Scientist: Which surface of the target does this nanobody cover? The target is a DivIVA domain-containing protein from a Candidatus Moranbacteria bacterium.

Target sequence: MMTYDIDPNRSFEQNIFFEVKRRAHEQGVTDLNEYLDLVTEVIAEKLDDGVLTKHDDLTQLRSDLEHRFSELGDVTDEY

Starting nanobody: QVKLQQSGGGLVQPGGSLRLSCAASESSAVYQRMGWYRQAPGNQRELVATIGSYGGINYADSVKGRFTISRDNAKNTVYLQMNNLEPGDTAVYYCNLDLTDRYLRFYDYWGQGTQVTVSS

Colleague: A mostly helical patch, where the target's nonpolar I43, A44, L47 and L58 lie among acidic E45 and D48 and basic K54 and R62. Numbering is sequential along each chain, not by antibody convention. Every structure and binding outcome here is computed, not measured.

Scientist: The binder's L104, in CDR3, rests against target I43, L58 and R62. Is binding lower or higher after L104M?

Colleague: Higher, by prediction, so this mutant becomes the parent, the design that further swaps build on. Methionine keeps those contacts and adds target T40, probably because it is longer and more flexible.

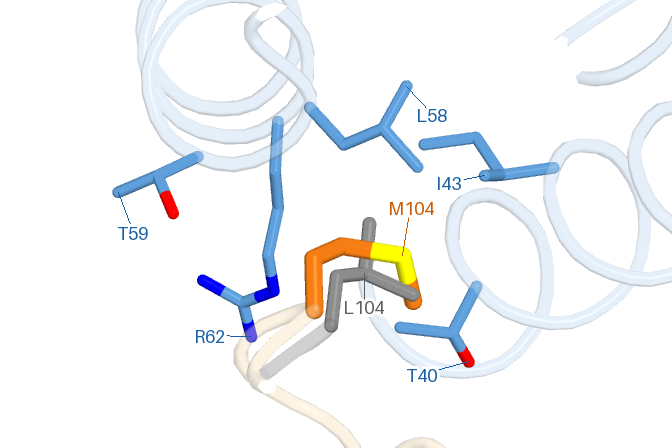
L104M, with the old side chain gray, the new one orange, and target T40, I43, L58 and R62 blue. Here and below, any dashes link polar atoms that lie close in one sampled model; the text follows the consensus of the predictions, so the two can differ.

Scientist: In this parent, CDR3's R102 hydrogen-bonds through its backbone to target R62, with their like charges close together. Does the nanobody bind better with R102P?

Colleague: No, it is predicted to bind worse. Proline only grazes R62, and other CDR3 contacts with target L47, K54 and R62 disappear. Its rigid backbone may distort the loop, outweighing any relief from repulsion.

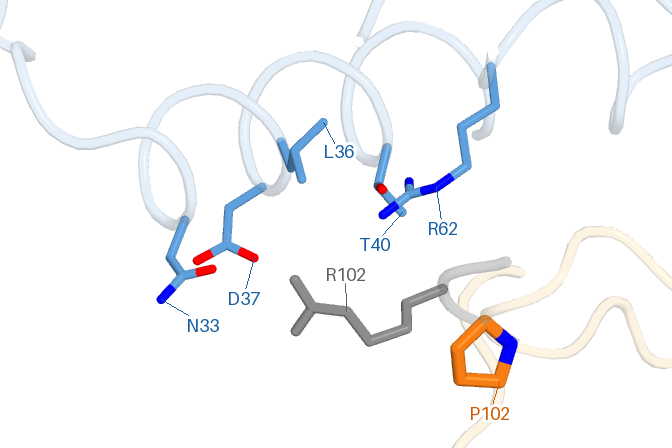
R102P beside target D37, T40 and R62.

Scientist: CDR1's Y31 lies on target A44, L47 and D48, hydrogen-bonding to D48. In CDR3, D98 forms a salt bridge with target K54, and Y103 touches target R62. Is Y31E+D98W+Y103D better, worse or the same as the parent?

Colleague: Far worse in the predictions, with no reliable bound arrangement. Placing an acid near D48 while removing a salt bridge could explain it, but the effects cannot be separated.

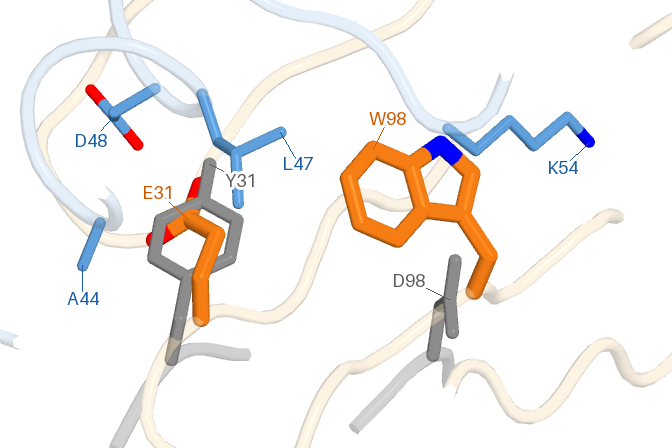
Y31E+D98W with target A44, L47, D48 and K54.

Scientist: In CDR2, G52 grazes target D48, while Y54 covers target A44, E45 and D48 and hydrogen-bonds to D48 through its backbone. Binder M104 sits against target T40, I43, L58 and R62. Is G52Y+Y54Q+M104L likely to strengthen binding?

Colleague: No, it is expected to weaken it greatly, and no convincing complex forms. Besides undoing the methionine gain, it may crowd CDR2 and remove useful nonpolar surface.

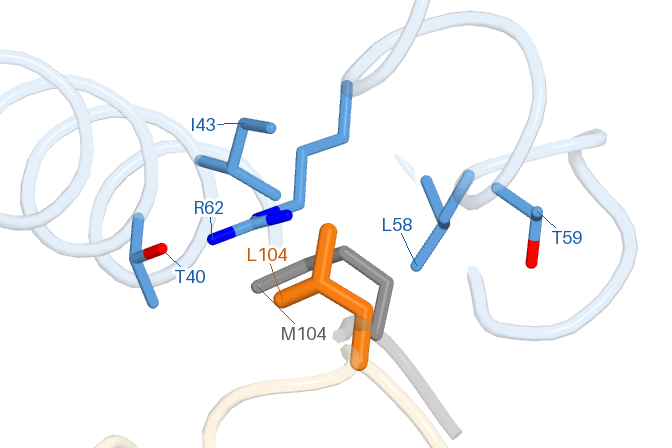
M104L among target T40, I43, L58 and R62.

Scientist: Return to binder Y31, D98 and Y103, which meet target D48, K54 and R62 respectively. With Y31T+D98G+Y103K, should we expect improvement?

Colleague: No, expect a steep decline. The nanobody cannot be placed with confidence. Losing the ring at 31 and the salt bridge may contribute, as may putting lysine near R62.

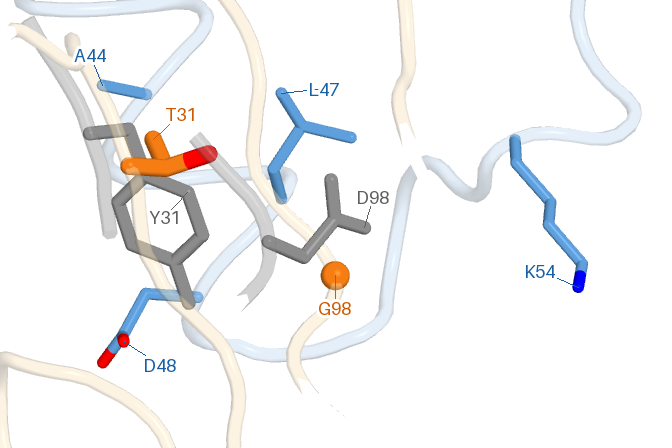
Y31T+D98G with target A44, L47, D48 and K54.

Scientist: CDR1's R33 forms a salt bridge with target D48 and hydrogen-bonds to its backbone, while binder D98 pairs with target K54. Is R33N+D98N likely to gain or lose affinity?

Colleague: It is predicted to lose a great deal, leaving no dependable pose. Neutral asparagines cannot form salt bridges, which suggests that at least one of these charge pairs matters.

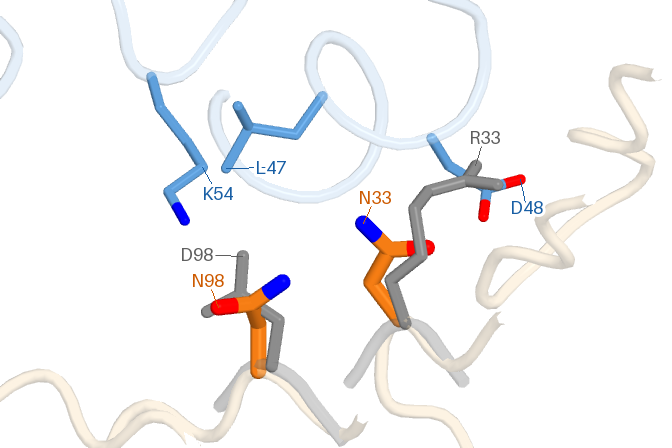
R33N+D98N laid onto the earlier design's pose, near target L47, D48 and K54.

Scientist: Binder Y54 covers target A44, E45 and D48, and CDR3's F106 lies against target L47, K54 and L58. Is binding lower or higher after Y54I+F106W?

Colleague: Neither. Predicted binding is essentially the same, so the parent stays. Both replacements keep those contacts, though binder S53 loses its backbone hydrogen bond to D48. Position 54 apparently can manage without a ring.

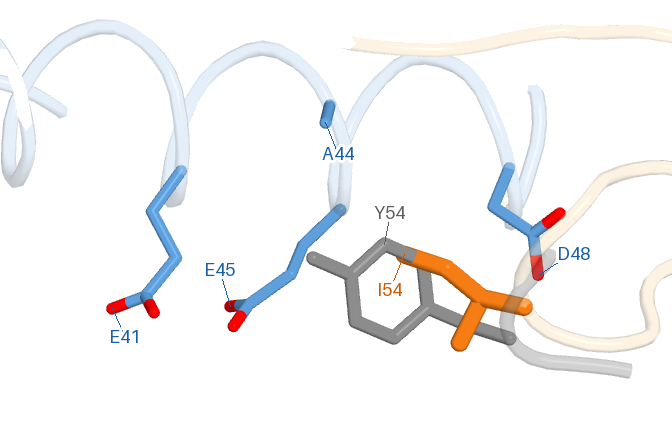
Y54I against target A44, E45 and D48.

Scientist: Binder Y31 hydrogen-bonds to target D48, binder G52 brushes it, and binder D98 pairs with target K54. Does Y31F+G52I+D98P bind better?

Colleague: No, computed binding is far worse, with no trustworthy placement. The missing hydroxyl, added bulk at 52 and proline replacing a charge are all plausible causes.

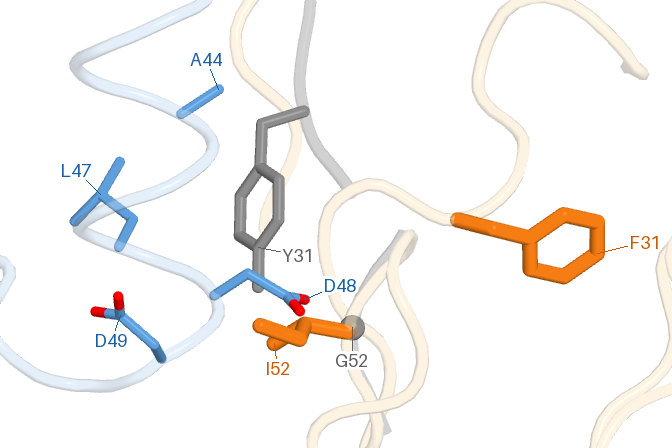
Y31F+G52I laid onto the earlier design's pose, near target A44, L47 and D48.

Scientist: Take binder Y31 alone, on target A44, L47 and D48. Is Y31N better, worse or the same as the parent?

Colleague: Far worse by prediction, and no credible complex emerges. This single swap shows that the design depends on the tyrosine. Asparagine can hydrogen-bond, but is probably too small to cover A44 and L47 while reaching D48.

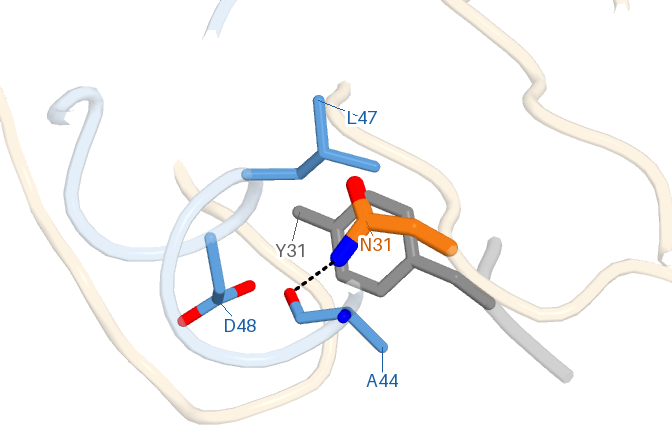
Y31N facing target A44, L47 and D48.

Scientist: Binder S53 and Y54 both make backbone hydrogen bonds to target D48, and CDR3's D108 forms a salt bridge with target K54. Is S53D+Y54F+D108Q likely to strengthen binding?

Colleague: No, it is predicted to be neutral, and is not kept. The backbone bonds survive, and phenylalanine covers what tyrosine did, so that hydroxyl seems dispensable. Q108 scarcely reaches K54. Binder T100 gains contact with target L47, while binder F106 loses it and binder Y103 leaves target R62.

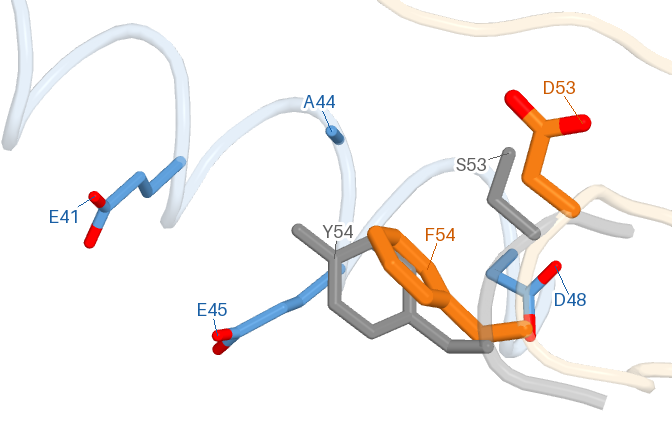
S53D+Y54F beside target A44, E45 and D48.

Scientist: CDR1's Q32 and CDR3's L99 have no consistent target contact, while binder F106 touches target L47, K54 and L58. With Q32K+L99E+F106V, should we expect improvement?

Colleague: Yes, improvement is expected, and this becomes the parent. Yet K32 and E99 make no lasting contact, and V106 retains only K54. The contacts do not explain the gain.

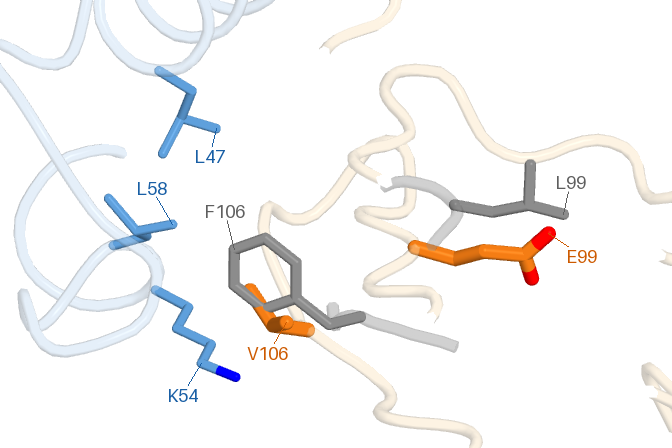
L99E+F106V with target L47, K54 and L58.

Scientist: Binder S53 and Y54 hold target D48 through their backbones, with the ring also on target A44 and E45. Would S53K+Y54R gain or lose affinity?

Colleague: It is predicted to lose heavily, with no well-defined pose. Positive charges look suitable beside these acids, but may disturb the loop or replace the ring's packing poorly.

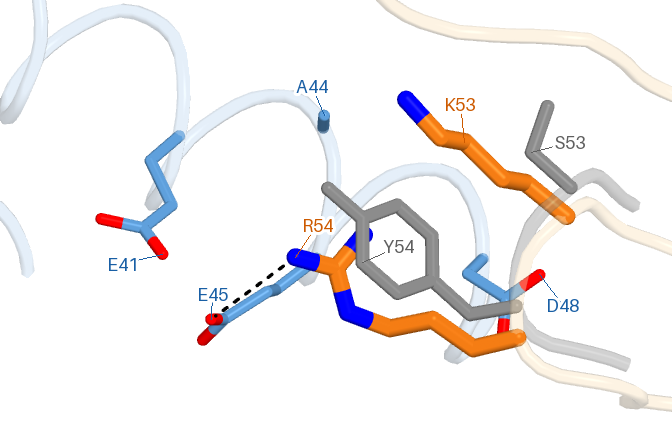
S53K+Y54R near target E41, A44, E45 and D48.

Scientist: CDR3's T100 grazes target L47, and binder D108 pairs with target K54. Is binding lower or higher after T100V+D108E?

Colleague: Higher, as modelled, and both swaps enter the parent. V100 still only grazes L47, and E108 keeps the salt bridge. Glutamate's reach or valine's nonpolar character might help, but the contacts do not settle it.

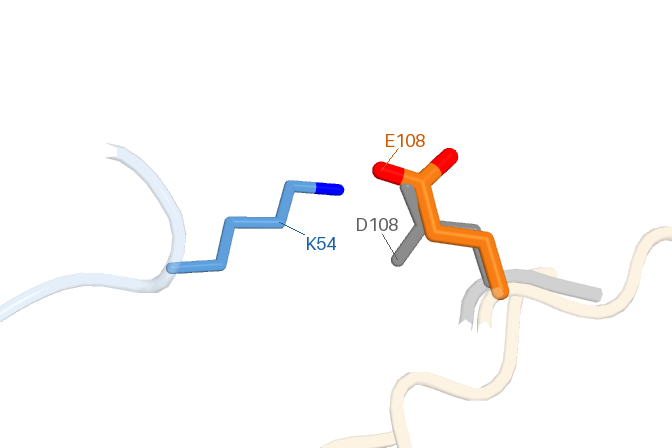
D108E beside target K54.

Scientist: CDR2's G56 makes a backbone hydrogen bond to target D48, and binder M104 lies against target T40, I43, L58 and R62. Does G56N+M104Q bind better?

Colleague: No, the prediction is worse. N56 keeps its bond and adds packing against D48, while Q104 hydrogen-bonds to T40 and retains the other neighbours. A polar amide may suit I43 and L58 poorly, though losing glycine's flexibility could also cost something.

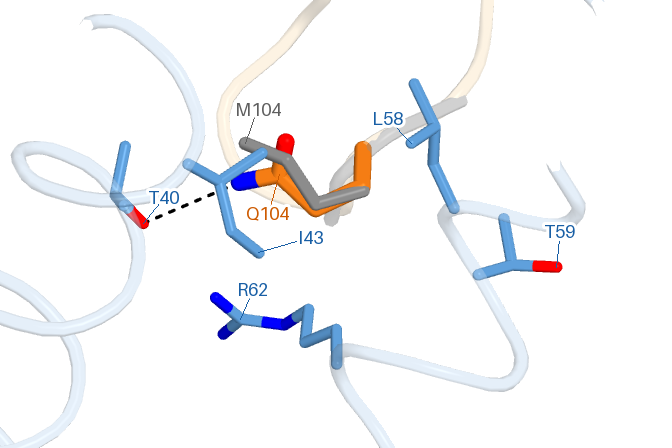
M104Q among target T40, I43, L58 and R62.

Scientist: Binder R33 pairs with target D48, which also accepts backbone hydrogen bonds from binder Y54 and G55. Is R33N+Y54S+G55Y better, worse or the same as the parent?

Colleague: Far worse, as computed. S54 hydrogen-bonds to D48, but N33 and Y55 have no stable contacts, and binder Y31 loses target A44 and its bonds to D48. New packing by binder V30 and V100 apparently cannot offset the disrupted network.

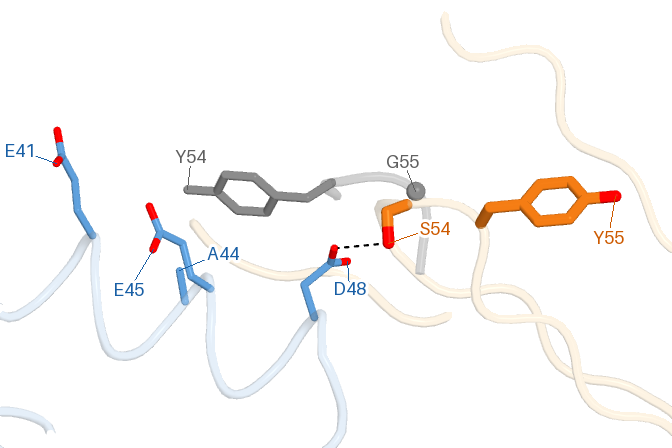
Y54S+G55Y with target A44, E45 and D48.

Scientist: Binder Y31 spans target A44, L47 and D48. In CDR3, R102's backbone bonds to target R62, and Y103 brushes target T59 and R62. Is Y31S+R102S+Y103K likely to strengthen binding?

Colleague: No, predicted binding weakens sharply. S31 keeps only L47, while S102 and K103 merely skim the target. Binder R33 gains a bond to L47's backbone but loses its salt bridge, and binder Y54 leaves A44. Losing Y31 probably contributes, given Y31N.

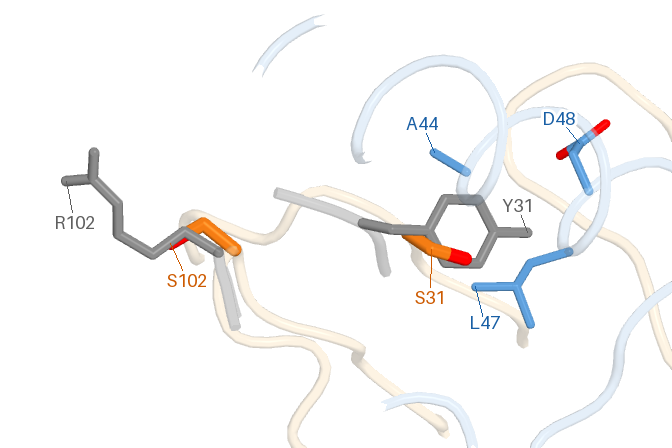
Y31S+R102S with target A44, L47 and D48.

Scientist: Binder Y54 and G56 hold target D48 through their backbones, and binder E108 pairs with target K54. With Y54N+G56H+E108Q, should we expect improvement?

Colleague: No, expect a large decline, with no reliable docking. Glutamine at 108 appears in an earlier neutral mutant, so suspicion falls more on CDR2, through lost packing at 54 or crowding at 56.

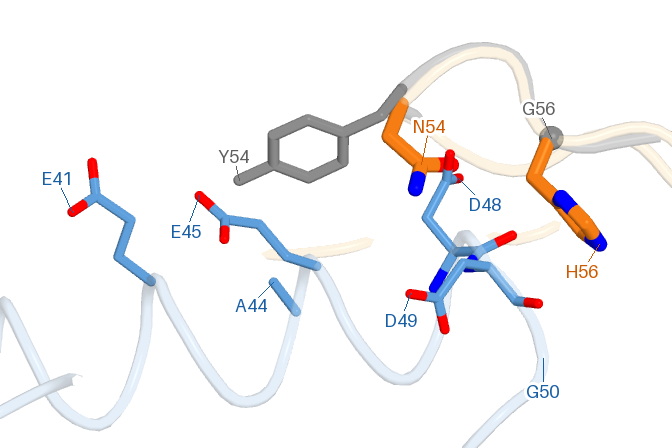
Y54N+G56H laid onto the earlier design's pose, near target A44, E45 and D48.

Scientist: Binder R33 engages both the charge and backbone of target D48, while binder V100 grazes target L47. Is R33K+V100L likely to gain or lose affinity?

Colleague: It is predicted to lose affinity. L100 now rests against L47, but K33 leaves D48 and bonds to L47's backbone. Arginine's reach and branched hydrogen-bonding group may matter beyond its charge, though neither swap is tested alone.

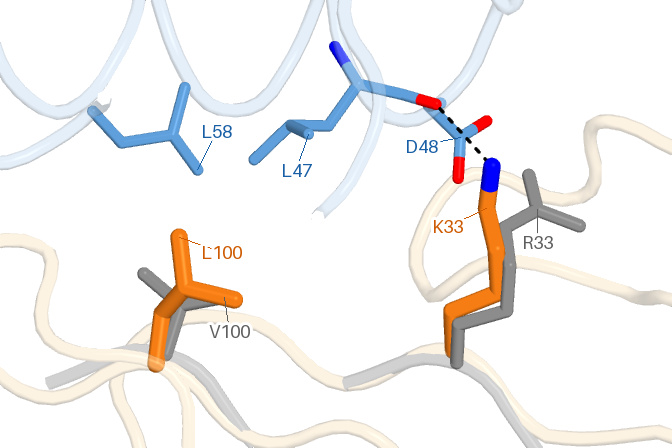
R33K+V100L near target L47, D48 and L58.

Scientist: Which design comes out best overall?

Colleague: The one carrying Q32K+L99E+T100V+L104M+F106V+D108E. It is predicted to bind far better than the start, with a confidently modelled interface.

Final nanobody: QVKLQQSGGGLVQPGGSLRLSCAASESSAVYKRMGWYRQAPGNQRELVATIGSYGGINYADSVKGRFTISRDNAKNTVYLQMNNLEPGDTAVYYCNLDEVDRYMRVYEYWGQGTQVTVSS

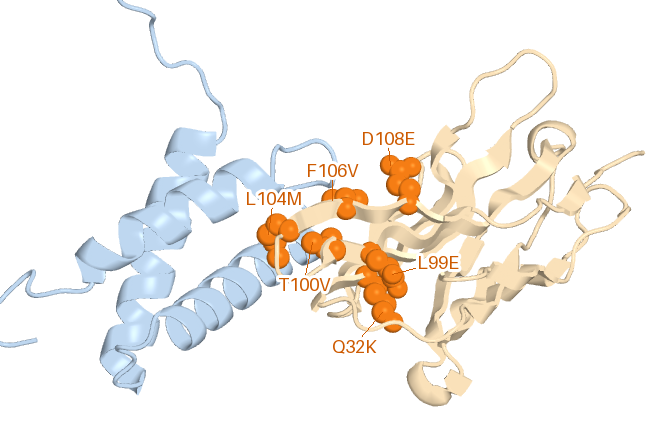
The final complex, with the target pale blue, the binder pale orange and side chains changed from the start as orange spheres.

Scientist: What does this target want from a binder?

Colleague: The predictions favor surrounding target D48 with hydrogen bonds from binder Y31, R33 and the CDR2 backbone at 53 to 56. Tyrosine at 31, which also covers target A44 and L47, has the clearest support. Binder position 54 seems to need nonpolar bulk: tyrosine, phenylalanine and isoleucine all fit, whereas every mutant with a small polar residue, glutamine or arginine there fares far worse, always alongside other swaps.

In CDR3, they favor methionine at 104 against target T40, I43, L58 and R62, and acids at 98 and 108 beside target K54, although the charge at 108 looks negotiable. Position 106 need not be large.

They argue against proline at binder position 102 and shrinking Y31. Less certainly, since those swaps come in combinations, they also discourage replacing the binder's R33, D98 or CDR2 glycines, or adding positive charges to CDR2 simply because the target surface is acidic.